# Side-chain variants of a minibinder against a bacterial polyketide cyclase

A tryptophan, set on a strand beside the target's N-terminal helix, was the most distinctive residue of the site examined on this bacterial polyketide cyclase. The binder was a 63-residue miniprotein that faced the site with two helices. All structures and binding outcomes described here came from computation, and none was measured.

Target sequence: MKNASEYLAHLKSLIILDPQVSHWTVVREEAQGDGGLFRYRLALQDGGLLEMVERFRVVAGEVQVGMYAFHWQDANGALVRRWDNAAHHPEISTYPHHVHEGAEDHVLPHEPVSAERILALVARGA

Starting binder sequence: MVDLSKLSDEDLEQHFYKLLADLKEHAESGGKSLSAATHRRTKAELRAAGKQHFANIARKARQ

Folding the sequences together gives this model.
């Protein structure tokens, strides 16, 4: 990955090409040299919603994900899952990385994720 | 339509970004700027151009 703008272009191409996405909007997008941040809101074909927030840097051609929050809700607006790395759950073995499943207070361990991984997880019904 | 194997790395990059811009414009218009057939072809072309463009970037990063 050459720089932050290239990573954003890659992610936008993945979203555009993803058959589960019916419509999407750029809520926020920033790129400055090797660092950036985005907030993309995706309407899913099943009526659900996926909101993706990620701060990142491109270091030596590799994308390093910093803060992230990926919020997935069903067509009724109920939480399906939210992946984030906010430092609120020191009891979790993967701290600070965790997932809320079905309810905000149902917190489970989870590996670190990025937007590309989340698109794959949501497509599978994660 | 475009033979990607005949494009320089720079021309492939420009082609990728043009396709991306066209598809973003289509999405922002509520699906109205491209015909259904053109939209399908443009997405297929974006997939191919993106695959090659990012493969080229990964290759250069390993050198």
């Amino acid at each position: 990955m050459k720089n932050a703008s290239e990573y954003l272009a890659h992610l936008k191409s993945l979203i555009i090409l993803d058959p589960q996405v019916s419509h999407w909007t750029v809520v926020r997008e920033e790129a400055q040299g090797d660092g950036g941040l985005f907030r993309y809101r995706l309407a899913l074909q099943d009526g659900g919603l996926l909101e993706m927030v990620e701060r990142f840097r491109v270091v030596a051609g590799e994308v390093q994900v910093g803060m992230y929050a990926f919020h997935w809700q069903d067509a009724n607006g109920a939480l399906v899952r939210r992946w984030d790395n906010a430092a609120h759950h020191p009891e979790i073995s993967t701290y600070p990385h965790h997932v809320h499943e079905g309810a905000e207070d149902h917190v489970l361990p989870h590996e670190p994720v990025s937007a590309e991984r989340i698109l794959a997880l949501v497509a599978r019904g994660a | 339509m475009v033979d990607l194997s005949k494009l320089s790395d720079e021309d492939l990059e420009q082609h990728f970004y043009k396709l991306l811009a066209d598809l973003k414009e289509h999405a922002e218009s509520g699906g109205k700027s491209l015909s259904a057939a053109t939209h399908r072809r443009t997405k297929a072309e974006l997939r191919a151009a993106g695959k090659q463009h990012f493969a080229n970037i990964a290759r250069k990063a390993r050198q």

Each candidate was made from, and compared with, the best design so far, called the reference. All mutations were in the binder.

## 1. Tyr17Phe + Phe54Ile

Tyr17, on binder helix 1, hydrogen-bonded to target Glu6 and lay against it and Ala9, while Phe54, on helix 2, touched target Met1 and His10. When both were mutated, predicted binding fell sharply. No reliable complex emerged, and the loss of the hydroxyl could not be separated from that of the Phe54 ring.

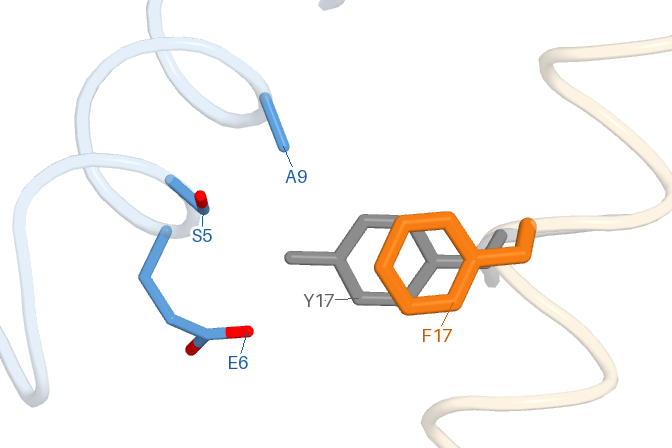
Tyr17Phe is overlaid on the reference pose near target Ser5, Glu6 and Ala9, with the old side chain gray, the new one orange and target residues blue. Only one of the repeated predictions is pictured each time, with dashes for its possible hydrogen bonds; the text counts only contacts that most of the models share.

## 2. Leu23Phe + Phe54Met

Leu23, on helix 1, rested on target Ile16, and Phe54 on target Met1 and His10. Relative to the reference, the pair made the predicted interaction much weaker, leaving the binder's placement uncertain. Crowding at position 23 or the loss of a flat ring at 54 could have been responsible.

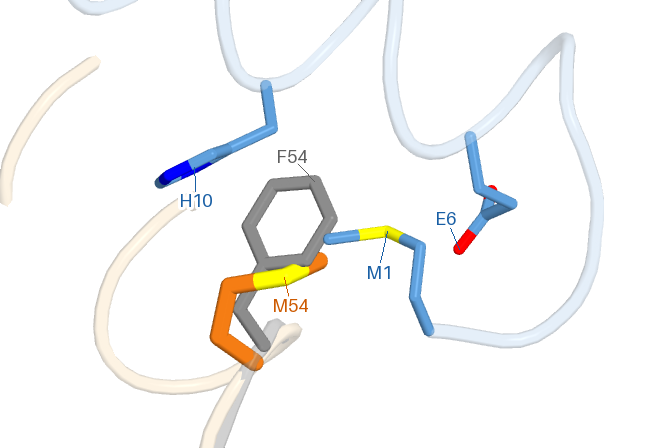
Phe54Met is overlaid on the reference pose near target Met1, Glu6 and His10.

## 3. Phe16Thr + Leu20Ser

Phe16 and Leu20, on helix 1, both covered target Ala9 and Ser13, and Leu20 also reached target Lys12. Carrying these mutations, the binder was expected to bind far less readily. It found no dependable orientation, probably because small polar side chains could not replace the hydrophobic cover.

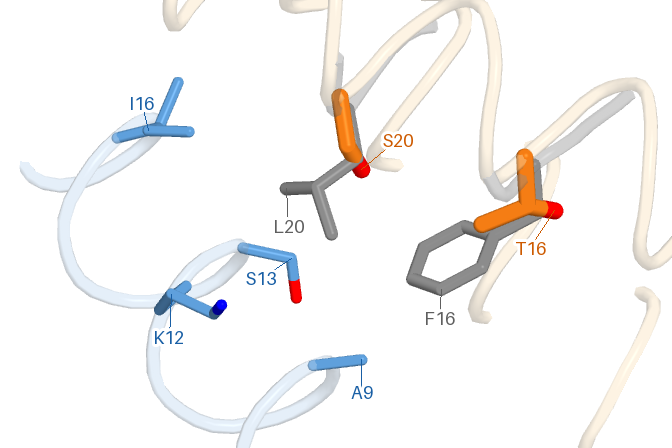
Phe16Thr + Leu20Ser is overlaid on the reference pose near target Ala9, Lys12, Ser13 and Ile16.

## 4. Tyr17Lys

This candidate altered only Tyr17, the partner of target Glu6 and Ala9. With lysine there, computed binding dropped steeply, and no convincing complex formed. Although lysine could in principle pair with the glutamate, its flexible chain apparently did not substitute for the ring's packing.

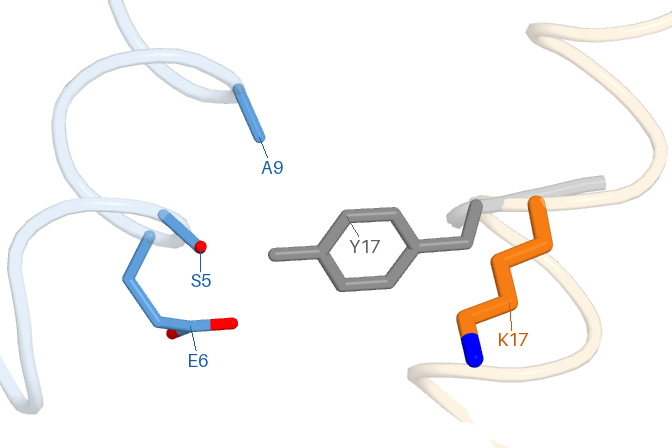
Tyr17Lys is overlaid on the reference pose near target Ser5, Glu6 and Ala9.

## 5. Leu46Met + His53Tyr

On helix 2, Leu46 contacted target Ser13 and Leu17, and His53 hydrogen-bonded to target Glu6. Compared with the reference, the modelled interaction was far weaker. The binding geometry was unresolved, so disturbed packing and a lost hydrogen bond both remained possible causes.

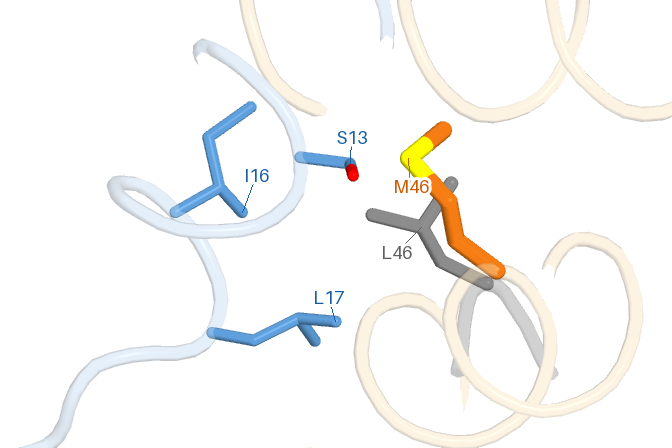
Leu46Met is overlaid on the reference pose near target Ser13, Ile16 and Leu17.

## 6. Ile57Ala

Ile57, on helix 2, leaned on target Met1. When it was cut back to alanine, predicted binding stayed about level, and the reference was retained. Ala57 only grazed target Glu6, and binder Tyr17 lost its hydrogen bond to that residue, suggesting that neither this bond nor bulk at position 57 was essential.

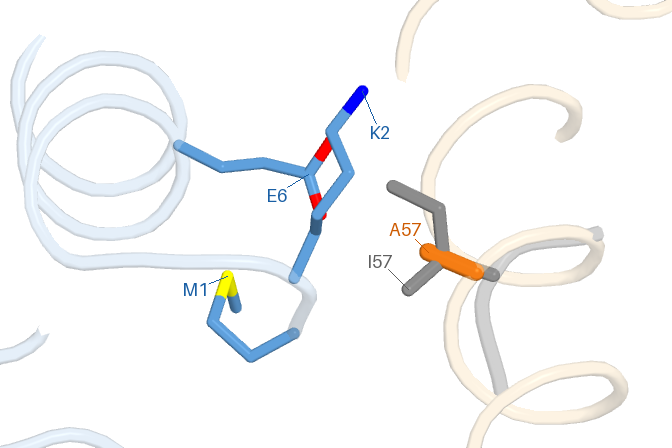
Ile57Ala is shown with target Met1, Lys2 and Glu6.

## 7. Lys24Glu

Lys24, on helix 1, held its positive charge close to that of target Lys12. With glutamate in its place, the binder was predicted to bind far more readily, and this candidate became the reference.

Glu24 lay against target Lys12 and formed a salt bridge with it. Elsewhere, binder Ile57 gained contact with target Glu6, while Phe16 and Leu20 lost target Ala9 and Ser13, respectively. Turning a repulsion into an attraction was the likeliest source of the gain.

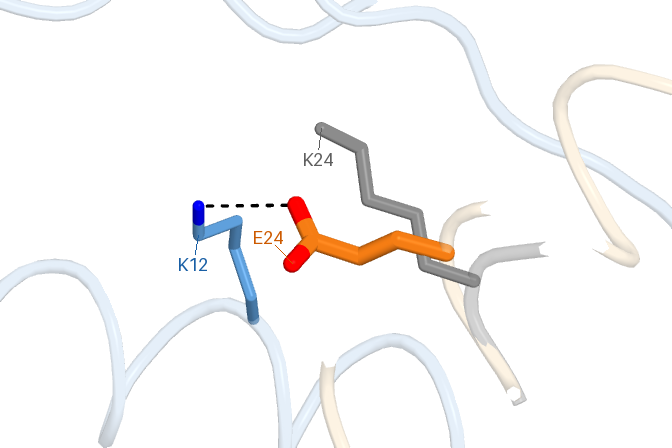
Lys24Glu is shown with target Lys12.

## 8. Lys43Met

In the new reference, Lys43 on helix 2 stretched across target Ile16 and Leu17. Relative to that design, methionine made the computed interaction weaker. Met43 touched the same residues, and binder Leu20 regained target Ser13, so the contacts did not explain the decline.

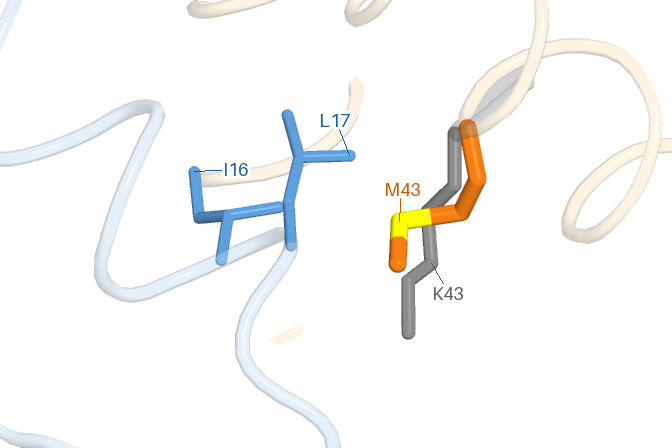
Lys43Met is shown with target Ile16 and Leu17.

## 9. Leu46Gln + Ile57Tyr

Leu46 sat among target Ser13, Ile16 and Leu17, and Ile57 met target Met1 and Glu6. Once both mutations were applied, predicted binding went down greatly, with no trustworthy arrangement of the chains. A polar amide may have suited the hydrophobic patch poorly, or tyrosine may have been too large.

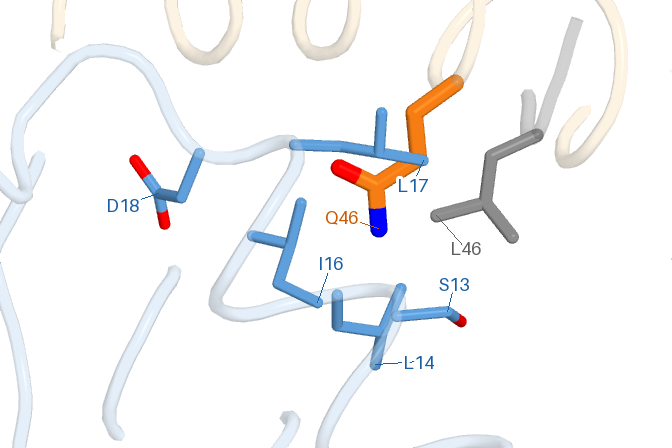
Leu46Gln is overlaid on the reference pose near target Ser13, Leu14, Ile16, Leu17 and Asp18.

## 10. Phe54Arg

Phe54 nestled against target Met1, Glu6 and His10. Arginine left the modelled interaction weaker than that of the reference. Arg54 made no persistent contact, binder His53 lost its hydrogen bond to target Glu6, and Ile57 parted from target Met1 and Glu6. The phenyl ring thus seemed to help seat this whole stretch of helix 2.

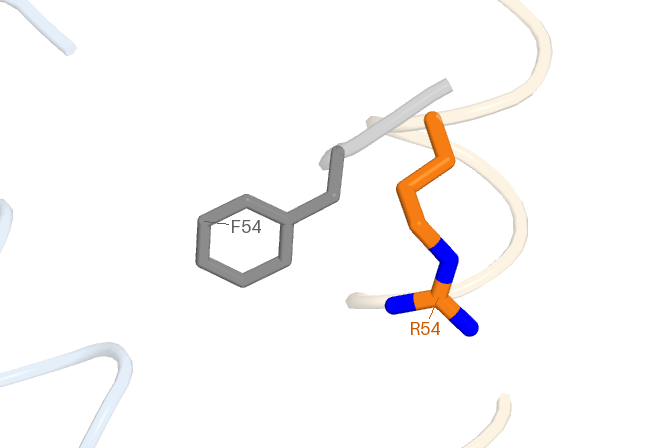
Phe54Arg is shown with the reference binder overlaid on the new pose and no target residue near enough to draw.

## 11. Gly50Ala + Ile57Val

Gly50, on helix 2, had no lasting target contact, whereas Ile57 touched target Met1 and Glu6. The doubly mutated binder was expected to bind more readily, and it became the reference.

Ala50 brushed target Ser13, and Val57 kept the isoleucine's partners. Binder Phe16 recovered target Ala9, and Lys43 gained a hydrogen bond to the backbone of target Ile16. Alanine favors helices more than glycine does and may have steadied helix 2, but neither mutation was tested alone.

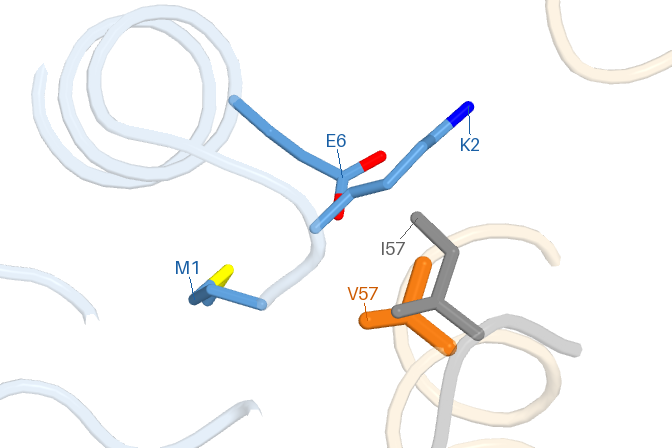
Ile57Val is shown with target Met1, Lys2 and Glu6.

## 12. Leu23Val + Leu46Ile

Both binder leucines touched target Ile16, and Leu46 also met target Ser13 and Leu17. When they were replaced, computed binding fell sharply, and the binder could not be placed with confidence. Both replacements were hydrophobic but branched near the backbone, which suggested that shape or helix preference mattered at one or both positions.

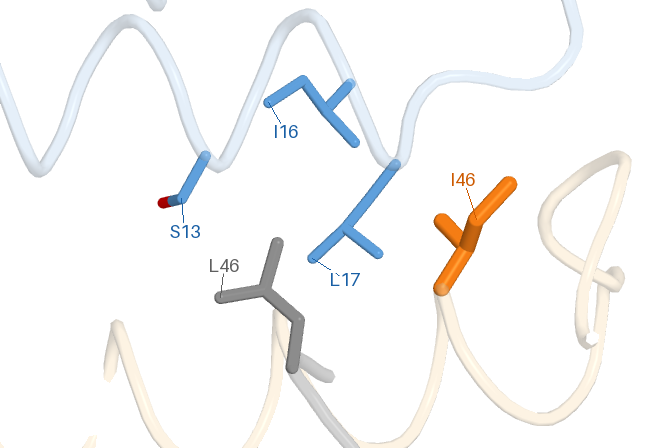
Leu46Ile is overlaid on the reference pose near target Ser13, Ile16 and Leu17.

## 13. Glu13Trp + Leu46Phe

Glu13, on helix 1, formed a salt bridge with target Lys2 while lying near the like-charged Glu6, and Leu46 covered target Ser13, Ile16 and Leu17. Against the reference, the predicted interaction was much weaker. No well-defined complex resulted, perhaps owing to the lost salt bridge, the added aromatic bulk, or both.

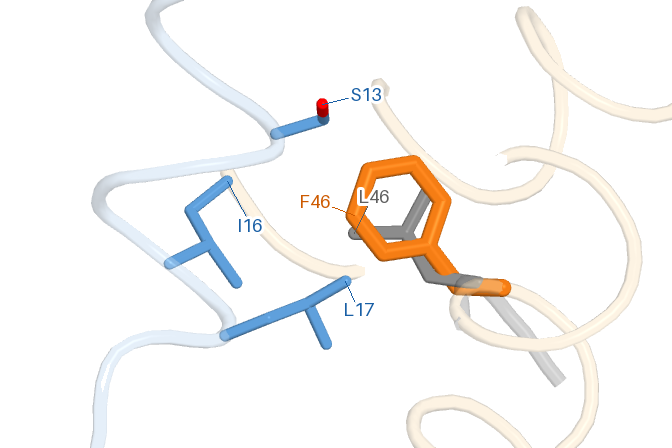
Leu46Phe is shown with target Ser13, Ile16 and Leu17.

## 14. Leu20Tyr + Leu46Lys

Leu20 lay on target Ala9 and Lys12, and Leu46 on target Ser13, Ile16 and Leu17. So modified, the binder was predicted to bind far less readily, and its position was undetermined. A charge against the hydrophobic patch was plausibly costly, although the larger ring at position 20 could also have interfered.

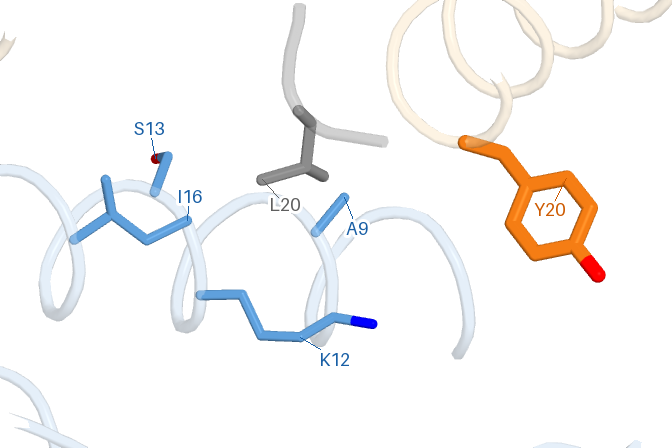
Leu20Tyr is overlaid on the reference pose near target Ala9, Lys12, Ser13 and Ile16.

## 15. Phe54Tyr

This mutation added a hydroxyl to the ring that contacted target Met1, Glu6 and His10. With that addition, modelled binding dropped steeply. Tyr54 merely skimmed target His10, binder Phe16 lost target Ala9, and both the Lys43 hydrogen bond and the Leu46 contact with target Ile16 disappeared. As with arginine, the site appeared to accommodate a longer, polar-tipped side chain poorly.

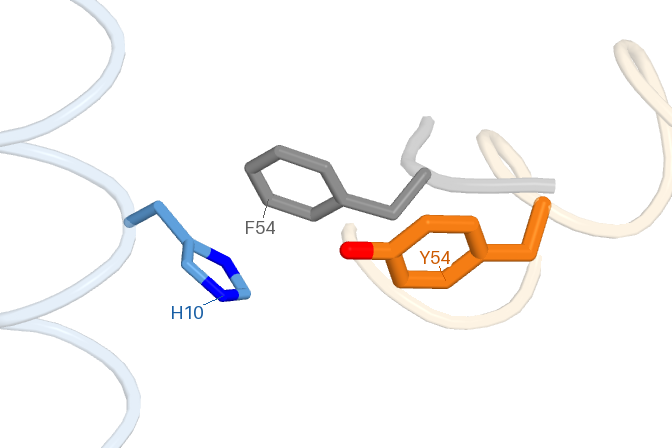
Phe54Tyr is shown with target His10, with the reference binder overlaid on the new pose.

## 16. Leu23Lys + Ala61Lys

Leu23 rested on target Ile16, while Ala61, on helix 2, had no regular target partner. Relative to the reference, the two lysines made the expected interaction far weaker, and no credible complex was obtained. Placing a charge against Ile16 seemed the likelier cause, though it was not isolated.

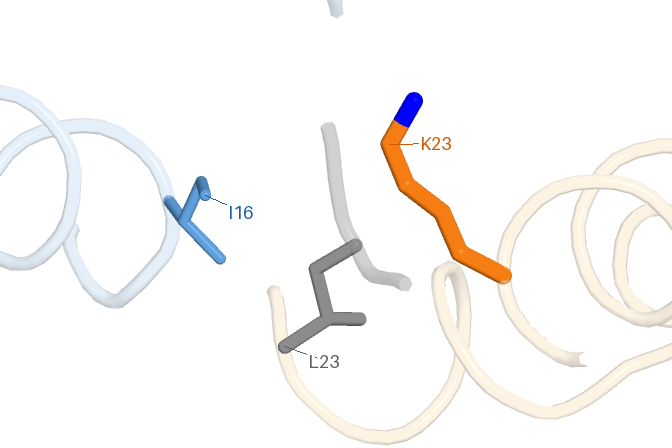
Leu23Lys is overlaid on the reference pose near target Ile16.

## 17. Leu12Ile + Ala27Asn

On helix 1, Leu12 made no sustained target contact, and Ala27 touched target Trp24 on the strand. Bearing both mutations, the binder was predicted to bind more readily, and it became the reference.

Ile12 likewise had no target partner. Asn27 lay against target Trp24 and hydrogen-bonded to its backbone, and binder Leu20 regained target Ser13. An amide pairs well with exposed strand backbone, making the new bond a plausible explanation, although a contribution from Ile12 could not be excluded.

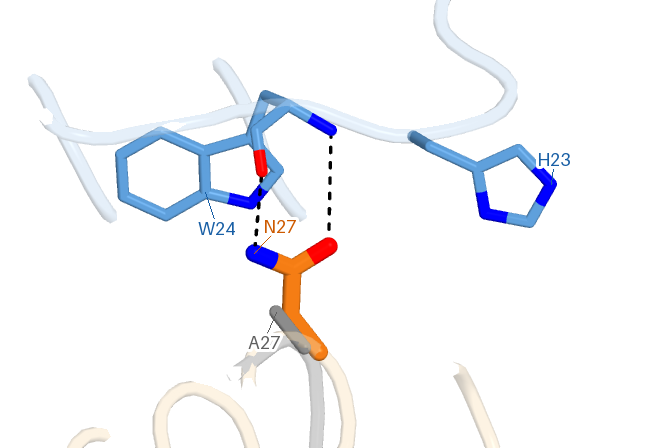
Ala27Asn is shown with target His23 and Trp24.

## What the predictions favored

Candidate 17 was the best design overall. It carried Leu12Ile + Lys24Glu + Ala27Asn + Gly50Ala + Ile57Val, had a confidently modelled interface, and was predicted to bind far better than the starting design.

Final binder sequence: MVDLSKLSDEDIEQHFYKLLADLEEHNESGGKSLSAATHRRTKAELRAAAKQHFANVARKARQ

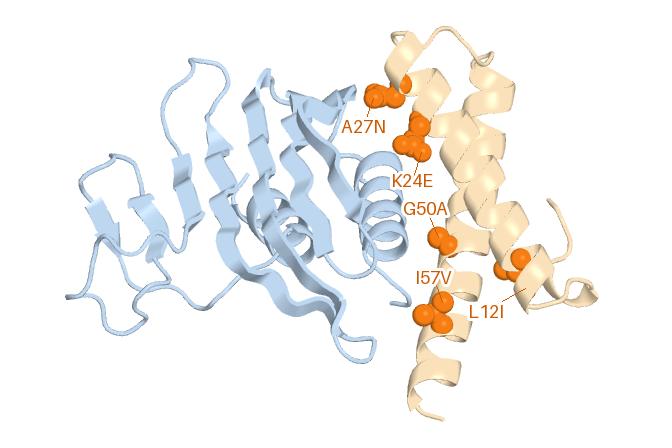
The final complex is shown with the target pale blue, the binder pale orange and the side chains that differ from the start as orange spheres.

The predictions favored a closely fitted hydrophobic face along the target helix, with binder Phe16, Tyr17, Leu20, Leu23 and Leu46 covering target Ala9, Ser13, Ile16 and Leu17, and Phe54 set against target Met1, Glu6 and His10. Single mutations supported keeping Tyr17 and Phe54, whereas the evidence for Phe16 and the leucines came only from paired changes.

Around that face, the clearest preference was for an acidic residue at binder position 24, opposite target Lys12. Lysine was preferred to methionine at 43, and the best design kept Glu13 and His53 paired with target Lys2 and Glu6, respectively. Asparagine at 27 and alanine at 50 each belonged to a favorable pair, and position 57 tolerated smaller aliphatic side chains.

The changes to avoid, on these predictions, were a positive charge facing target Lys12, a polar tip at binder position 54 and, less certainly, polar, bulkier or differently branched replacements for the interface leucines.